Student: The target is an HTH domain-containing protein from Eubacteriales, with this sequence: MDAMERRCQIIEILCDAKMRVKMRDLASRFNVSVRTIRTDVDFLSITYPIETTRGRYNGGISFVEGYRPKNSRLTSVQRDFLHRVMPKVSKSDQEIIQSILHDFALTQ

The starting design is an 81-residue minibinder: SSPVERMAEIVAEAIERGNPDLAWEAFAENGLTDPEVFRAIFRRAIELLEERHPGDPALRRFAARMRRRLEEVERANAARQ

Co-folded model of the target and the binder:
């Protein structure tokens, strides 16, 4: 696995994590040194708002509270369409549309 | 038209769209691994964001954060050597 593929997977792990992720656990998972993981995180933190918390047991890395990367796959036209139909569909369908907008829209 | 300039354009556009994943996917597709090349790309991308969006406070703050973080990373690397 090359370094860029590893860095992309680190972001995916941070997106899915419910708790801070330890650098030792990433190092073990990818079979690399902790120093290698630290370098990866340093570069990722330029574009992603990543926090590093120190501590043997409670330490680790996470996104800042409230941040989630957007994998934008919607055009502005598609996003605007979803907003137009929102008031016209059931509450359960509104929740689905909100999830789509949250996960895939460039802007809310 | 240098490779650094092209990649910096991709990074700037990813940030303008609010999706840094697009930048990192492009790095992986192009096999970029050299830390000095990454730093050059990030420095140039930050300049592009600042030049294009002088009246956009959110993007200006984002670019300033990127610059501050890049400088911190460079200081940390120097301290390790």
């Amino acid at each position: 696995m090359d370094a860029m593929e590893r860095r992309c997977q680190i972001i995916e792990i941070l997106c899915d994590a419910k708790m801070r992720v330890k650098m030792r656990d990433l190092a073990s998972r990818f079979n690399v040194s902790v120093r290698t993981i630290r370098t990866d995180v340093d570069f990722l933190s330029i574009t992603y708002p990543i926090e590093t918390t120190r501590g043997r047991y409670n330490g680790g890395i996470s996104f800042v509270e409230g941040y989630r990367p957007k994998n934008s796959r919607l055009t502005s036209v598609q996003r605007d369409f979803l907003h137009r139909v929102m008031p016209k569909v059931s509450k359960s369908d509104q929740e689905i549309i909100q999830s789509i907008l949250h996960d895939f829209a460039l802007t809310q | 038209s240098s490779p650094v300039e092209r990649m910096a354009e991709i990074v700037a556009e990813a940030i303008e769209r609010g999706n840094p994943d697009l930048a990192w996917e492009a790095f992986a597709e192009n096999g970029l691994t050299d830390p000095e090349v990454f730093r050059a790309i990030f420095r140039r991308a930050i300049e592009l964001l600042e030049e294009r969006h002088p009246g956009d406070p959110a993007l200006r703050r984002f670019a300033a954060r990127m610059r501050r973080r890049l400088e911190e990373v460079e200081r940390a690397n120097a301290a390790r050597q």

How does it sit on the target?

Tutor: It has no reliable predicted placement, so we cannot yet assign contacts. All structures and effects here are computed rather than measured, with each effect judged from a predicted interface.

Student: Take R17V in the binder's first helix. Would you estimate that it improves, impairs or maintains binding?

Tutor: It likely maintains predicted binding. Exchanging a long, charged side chain for valine leaves the placement unresolved, and the start remains the current lead.

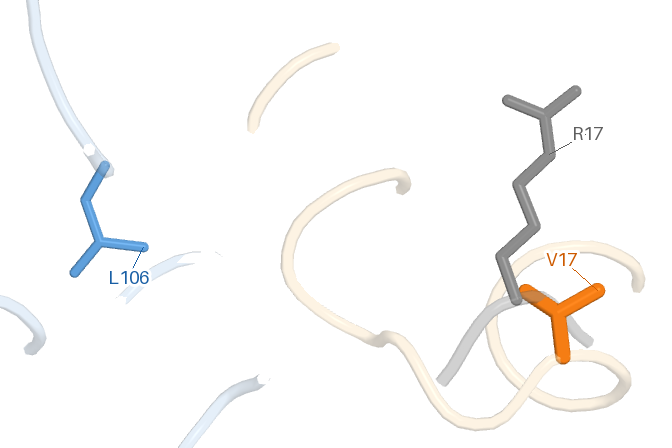
R17V is shown near target L106, with the old side chain gray, the new one orange and target residues blue. In every panel, a dashed line is a polar contact in that particular model; a bond that most other predictions lack is treated as absent in the text.

Student: How would I15H, in the same helix, change the interaction?

Tutor: It is predicted to weaken it. Histidine is more polar than isoleucine, but without a trustworthy pose the cause stays open.

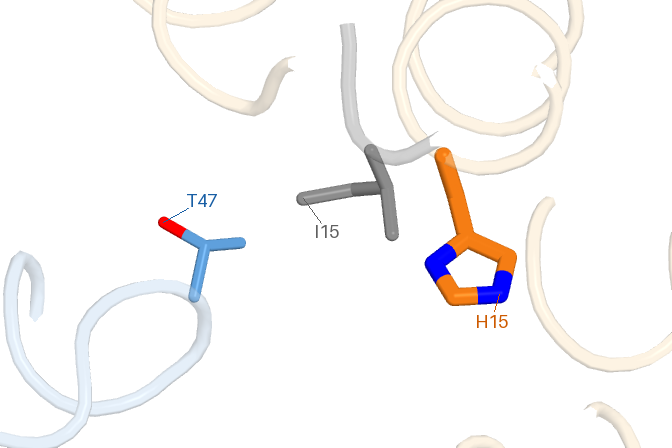
I15H is shown with target T47.

Student: What consequence does M66W, in helix 4, have for binding?

Tutor: Modelled binding becomes weaker. The bulky ring may be hard to accommodate, though there are no dependable contacts to confirm that.

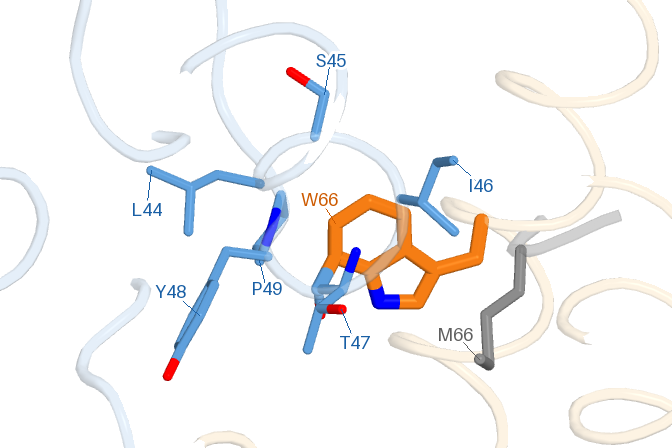
M66W is shown with target residues L44 through P49.

Student: Next door, does R65Q retain, exceed or fall short of the current lead's binding?

Tutor: It is expected to retain it. Removing this positive charge does not settle the binder's position, and the mutation is not kept.

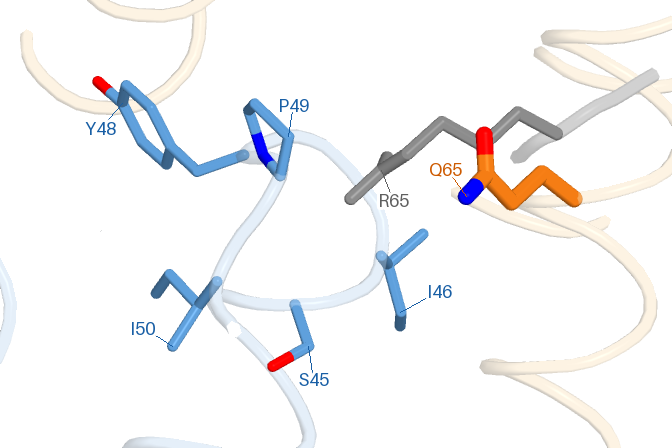
R65Q is shown with target S45, I46, Y48 and P49.

Student: Does N19S, in the loop after helix 1, gain or lose affinity?

Tutor: It loses predicted affinity. Serine might suit the turn less well than asparagine, but the complex is too uncertain to tell.

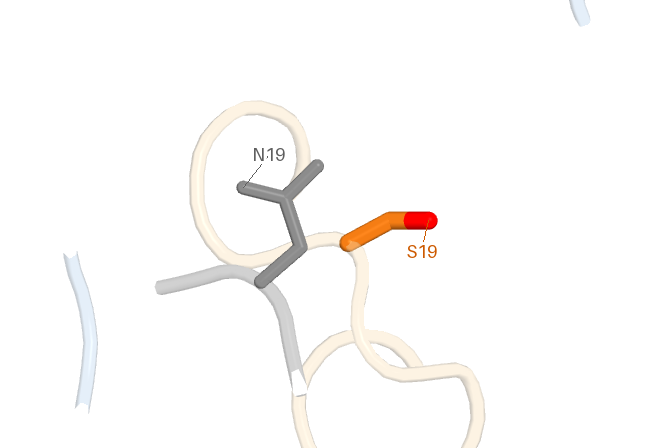
N19S is shown with the old binder laid onto the new pose and no target residue close enough to draw.

Student: Does P20L/V73K, in helices 2 and 4, strengthen binding?

Tutor: No, computed binding gets weaker. The design loses a rigid proline and trades a hydrophobic residue for a charged one. It still lacks a clear placement, and I cannot separate the two effects.

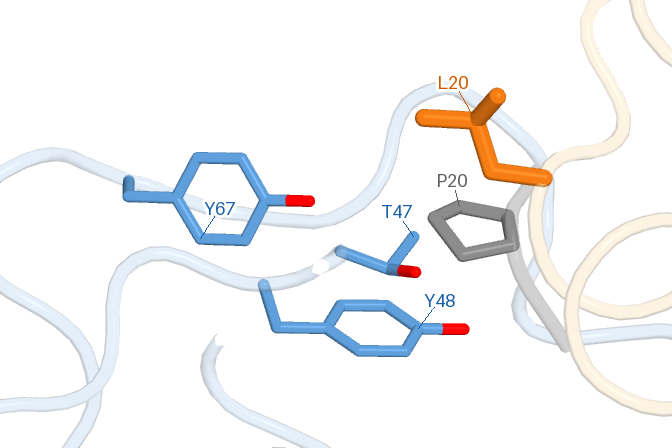
P20L is shown with target T47, Y48 and Y67.

Student: What is your estimate for P20A/F38V, in helices 2 and 3?

Tutor: It likely impairs binding, by prediction, again with no dependable pose. Both designs that replace binder P20 fare worse, which hints that the proline matters, but neither isolates it.

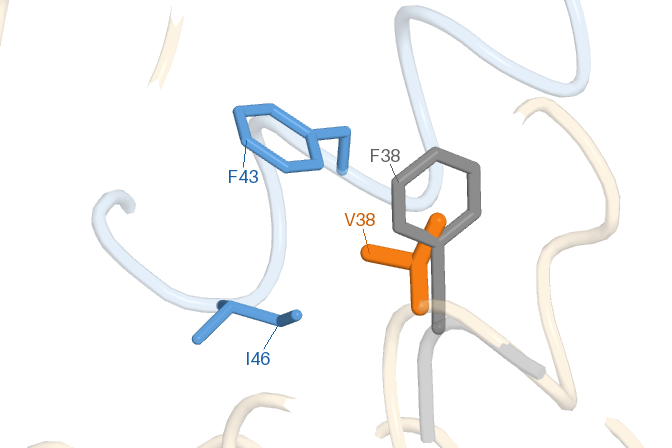
F38V is shown with target F43 and I46, the old binder laid onto the new pose.

Student: How would an aromatic residue at position 17, R17F, change the interaction?

Tutor: It would weaken the modelled interaction. Valine is tolerated here and phenylalanine is not, but the uncertain placement offers no explanation.

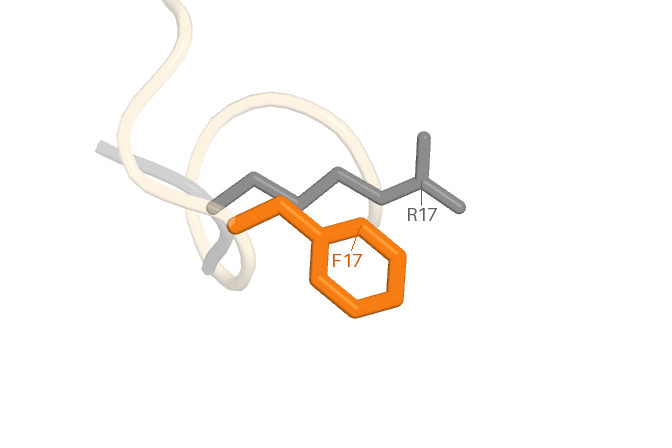
R17F is shown with the old binder overlaid on the new pose and no target residue within drawing range.

Student: What does D21F, early in helix 2, do to binding?

Tutor: Predicted binding becomes far stronger, and this design is now the current lead. The binder takes a defined position, with F21 nestled against target C8, I11, E12, N71 and R73, and a backbone hydrogen bond to target Y48. The ring probably fills a partly hydrophobic patch where aspartate would be costly to bury and repelled by target E12.

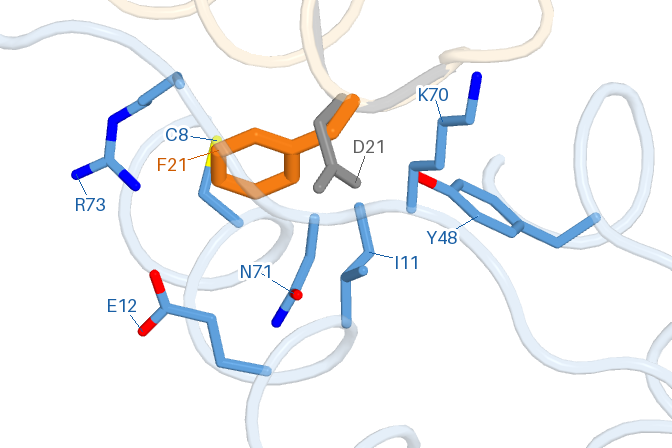
D21F is shown with target C8, I11, E12, Y48, N71 and R73, the old binder laid onto the new pose.

Student: Binder F42 rests on target I46 and T47, while binder F62 just grazes that threonine. Does F42Y/F62L match, exceed or fall short of the current lead?

Tutor: It falls short in the prediction. Y42 keeps the same partners, and L62 has no consistent contact. Binder W24 loses its packing against target I11 and its hydrogen bond to target T47, and binder E13 loses a hydrogen bond to target T107. Either mutation could be shifting how the helices sit.

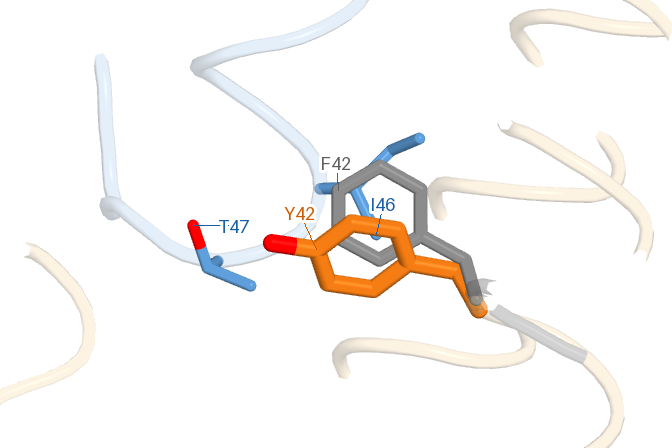
F42Y is shown with target I46 and T47.

Student: Binder R39, in helix 3, brushes target F43. Binder R69, in helix 4, forms a salt bridge with target D42, hydrogen bonds to target S45 and lies against target S45 and I46. Does R39L/R69K gain or lose affinity?

Tutor: It gains predicted affinity, and both mutations join D21F in the current lead. L39 lightly touches target I46, while K69 keeps the packing but neither polar bond. Leucine may suit this hydrophobic surface better than arginine, though neither mutation can take the credit alone.

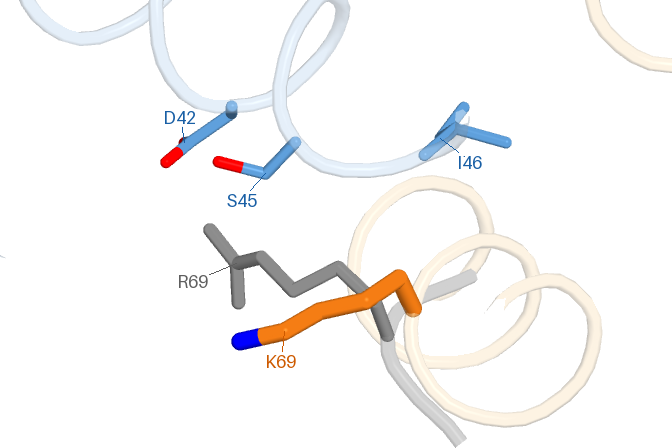
R69K is shown with target D42, S45 and I46.

Student: Binder F38 leans on target M4. Does F38V by itself strengthen the current lead's binding?

Tutor: Yes, it greatly strengthens computed binding and is carried forward. V38 contacts target M4 and F43. Binder P20 and W24 gain packing against target T47, and binder T33 against target D2, although W24 leaves target R7. The smaller side chain may let the surfaces settle closer. The poorer result with P20A/F38V could reflect the missing proline or the absence of the mutations kept since.

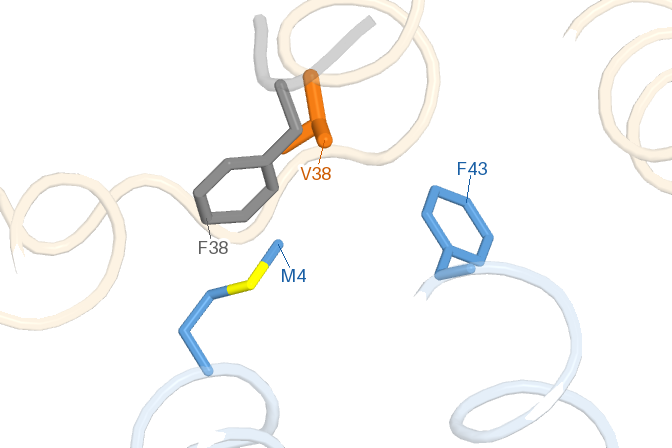
F38V is shown with target M4 and F43.

Student: Binder P35 and L39 now both lie against target F43. Would P35Y/L39W improve, impair or maintain binding?

Tutor: It likely impairs modelled binding. Both new rings still reach target F43, but binder R65 loses contact with target P49. The added bulk may push the binder out of its close fit.

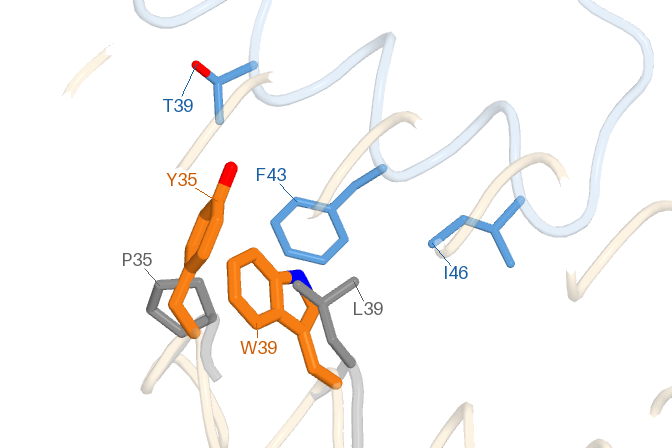
P35Y/L39W is shown with target T39, F43 and I46.

Student: In helix 2, binder E25 contacts target R73 and L106, forming a salt bridge with the arginine, and binder A28 meets target M4 and E5. How would E25R/A28S change the interaction?

Tutor: The prediction is that it would hardly change, so the current lead stays. R25 hydrogen bonds to the backbone of target H102, and S28 still touches target M4. Binder F21 trades target E12 for L106, and binder R65 loses its hydrogen bond to the backbone of target Y48. The gains and losses may cancel.

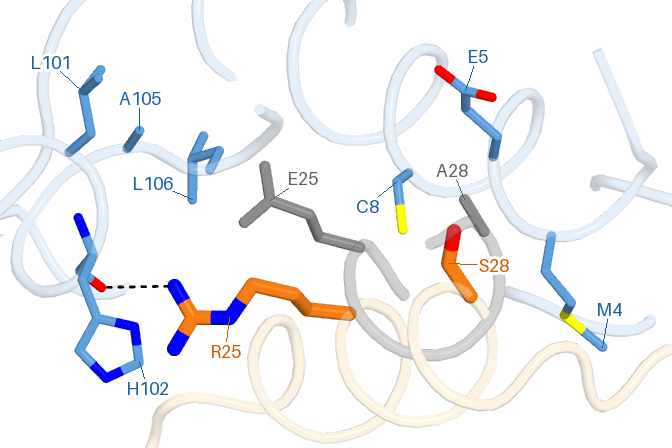
E25R/A28S is shown with target M4, E5, H102 and L106.

Student: Binder W24 sits against target M4, I11, F43, L44 and T47, hydrogen bonding to the last, and binder E25 has its salt bridge. What follows from W24I/E25Q?

Tutor: Predicted binding becomes far weaker. I24 touches target C8, L44 and Y48 instead. Q25 contacts target R73 without a salt bridge and hydrogen bonds to the backbone of target L74. Since the previous design tolerates losing that salt bridge, I suspect the missing tryptophan: isoleucine offers neither its broad ring nor its hydrogen bond donor. The pair does not prove it, however.

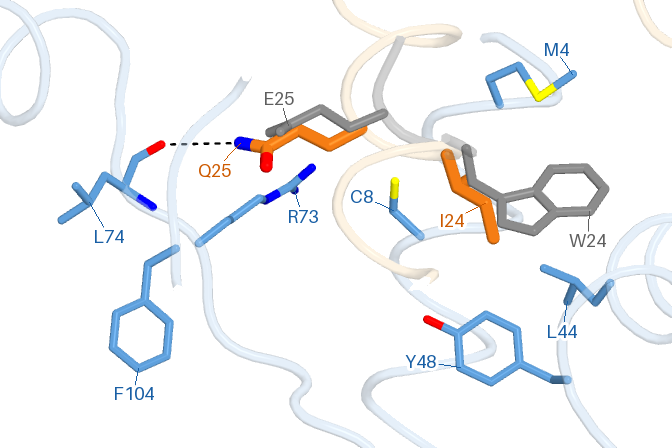
W24I/E25Q is shown with target M4, C8, L44, Y48, R73 and L74.

Student: Binder R80, in helix 4, lies near another positive charge, target R35. Does R80D retain, exceed or fall short of the current lead's binding?

Tutor: It retains about the same computed binding and is not adopted. D80 forms a salt bridge with target R35, while binder R65 slips off target P49. A charge pair at the rim may add little because water and ions screen it.

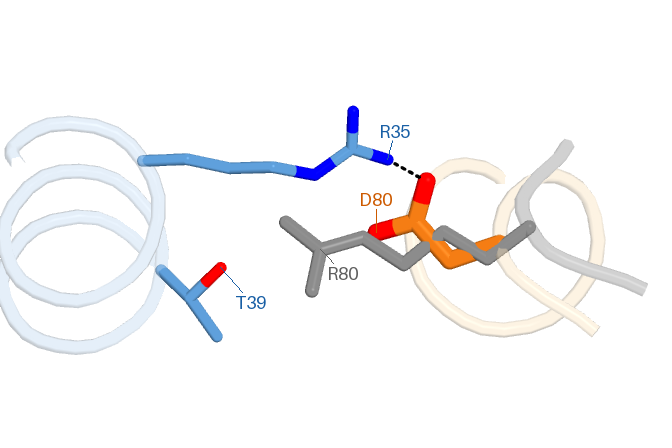
R80D is shown with target R35 and T39.

Student: Binder E29 makes only glancing contact with target L106, as binder F62 does with target T47. Does E29I/F62Y gain or lose affinity?

Tutor: Neither; predicted affinity is conserved, and the current lead stands. I29 finds no stable partner, and Y62 hydrogen bonds to the backbone of target T47. That bond may simply replace one with water.

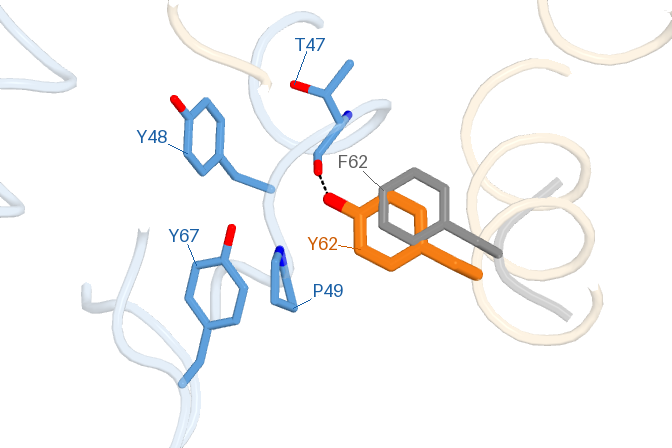
F62Y is shown with target T47, Y48, P49 and Y67.

Student: Which design comes out best overall?

Tutor: The one carrying D21F/F38V/R39L/R69K, which ranks far above the start and has a confidently predicted interface: SSPVERMAEIVAEAIERGNPFLAWEAFAENGLTDPEVVLAIFRRAIELLEERHPGDPALRRFAARMRRKLEEVERANAARQ

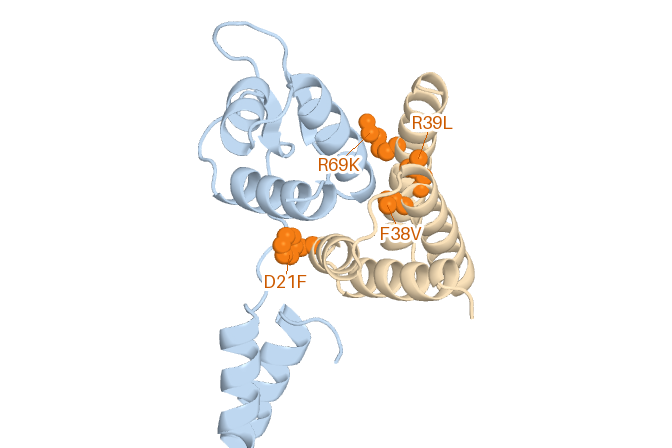
The final complex is shown with the target pale blue, the binder pale orange and the side chains that differ from the start as orange spheres.

Student: What does this target want from a binder?

Tutor: The predictions favor two aromatic anchors on binder helix 2: F21 against target C8, I11 and R73, and W24 spanning target M4, I11, F43 and L44 with a hydrogen bond to target T47. On helix 3 they favor modest hydrophobic side chains, P35, V38 and L39, around target F43, with binder F42 against target I46 and T47. From helix 4, M66, K69 and V73 cover target I46, while binder R65 hydrogen bonds to the target backbone.

They disfavor aspartate at binder position 21 and, once the binder is seated, large rings crowding target F43. Designs that replace binder I15, N19, P20, W24, F42 or M66 also fare worse, though several carry a second mutation. New salt bridges and hydrogen bonds at the edges bring no clear predicted gain, so well-fitted hydrophobic packing comes first.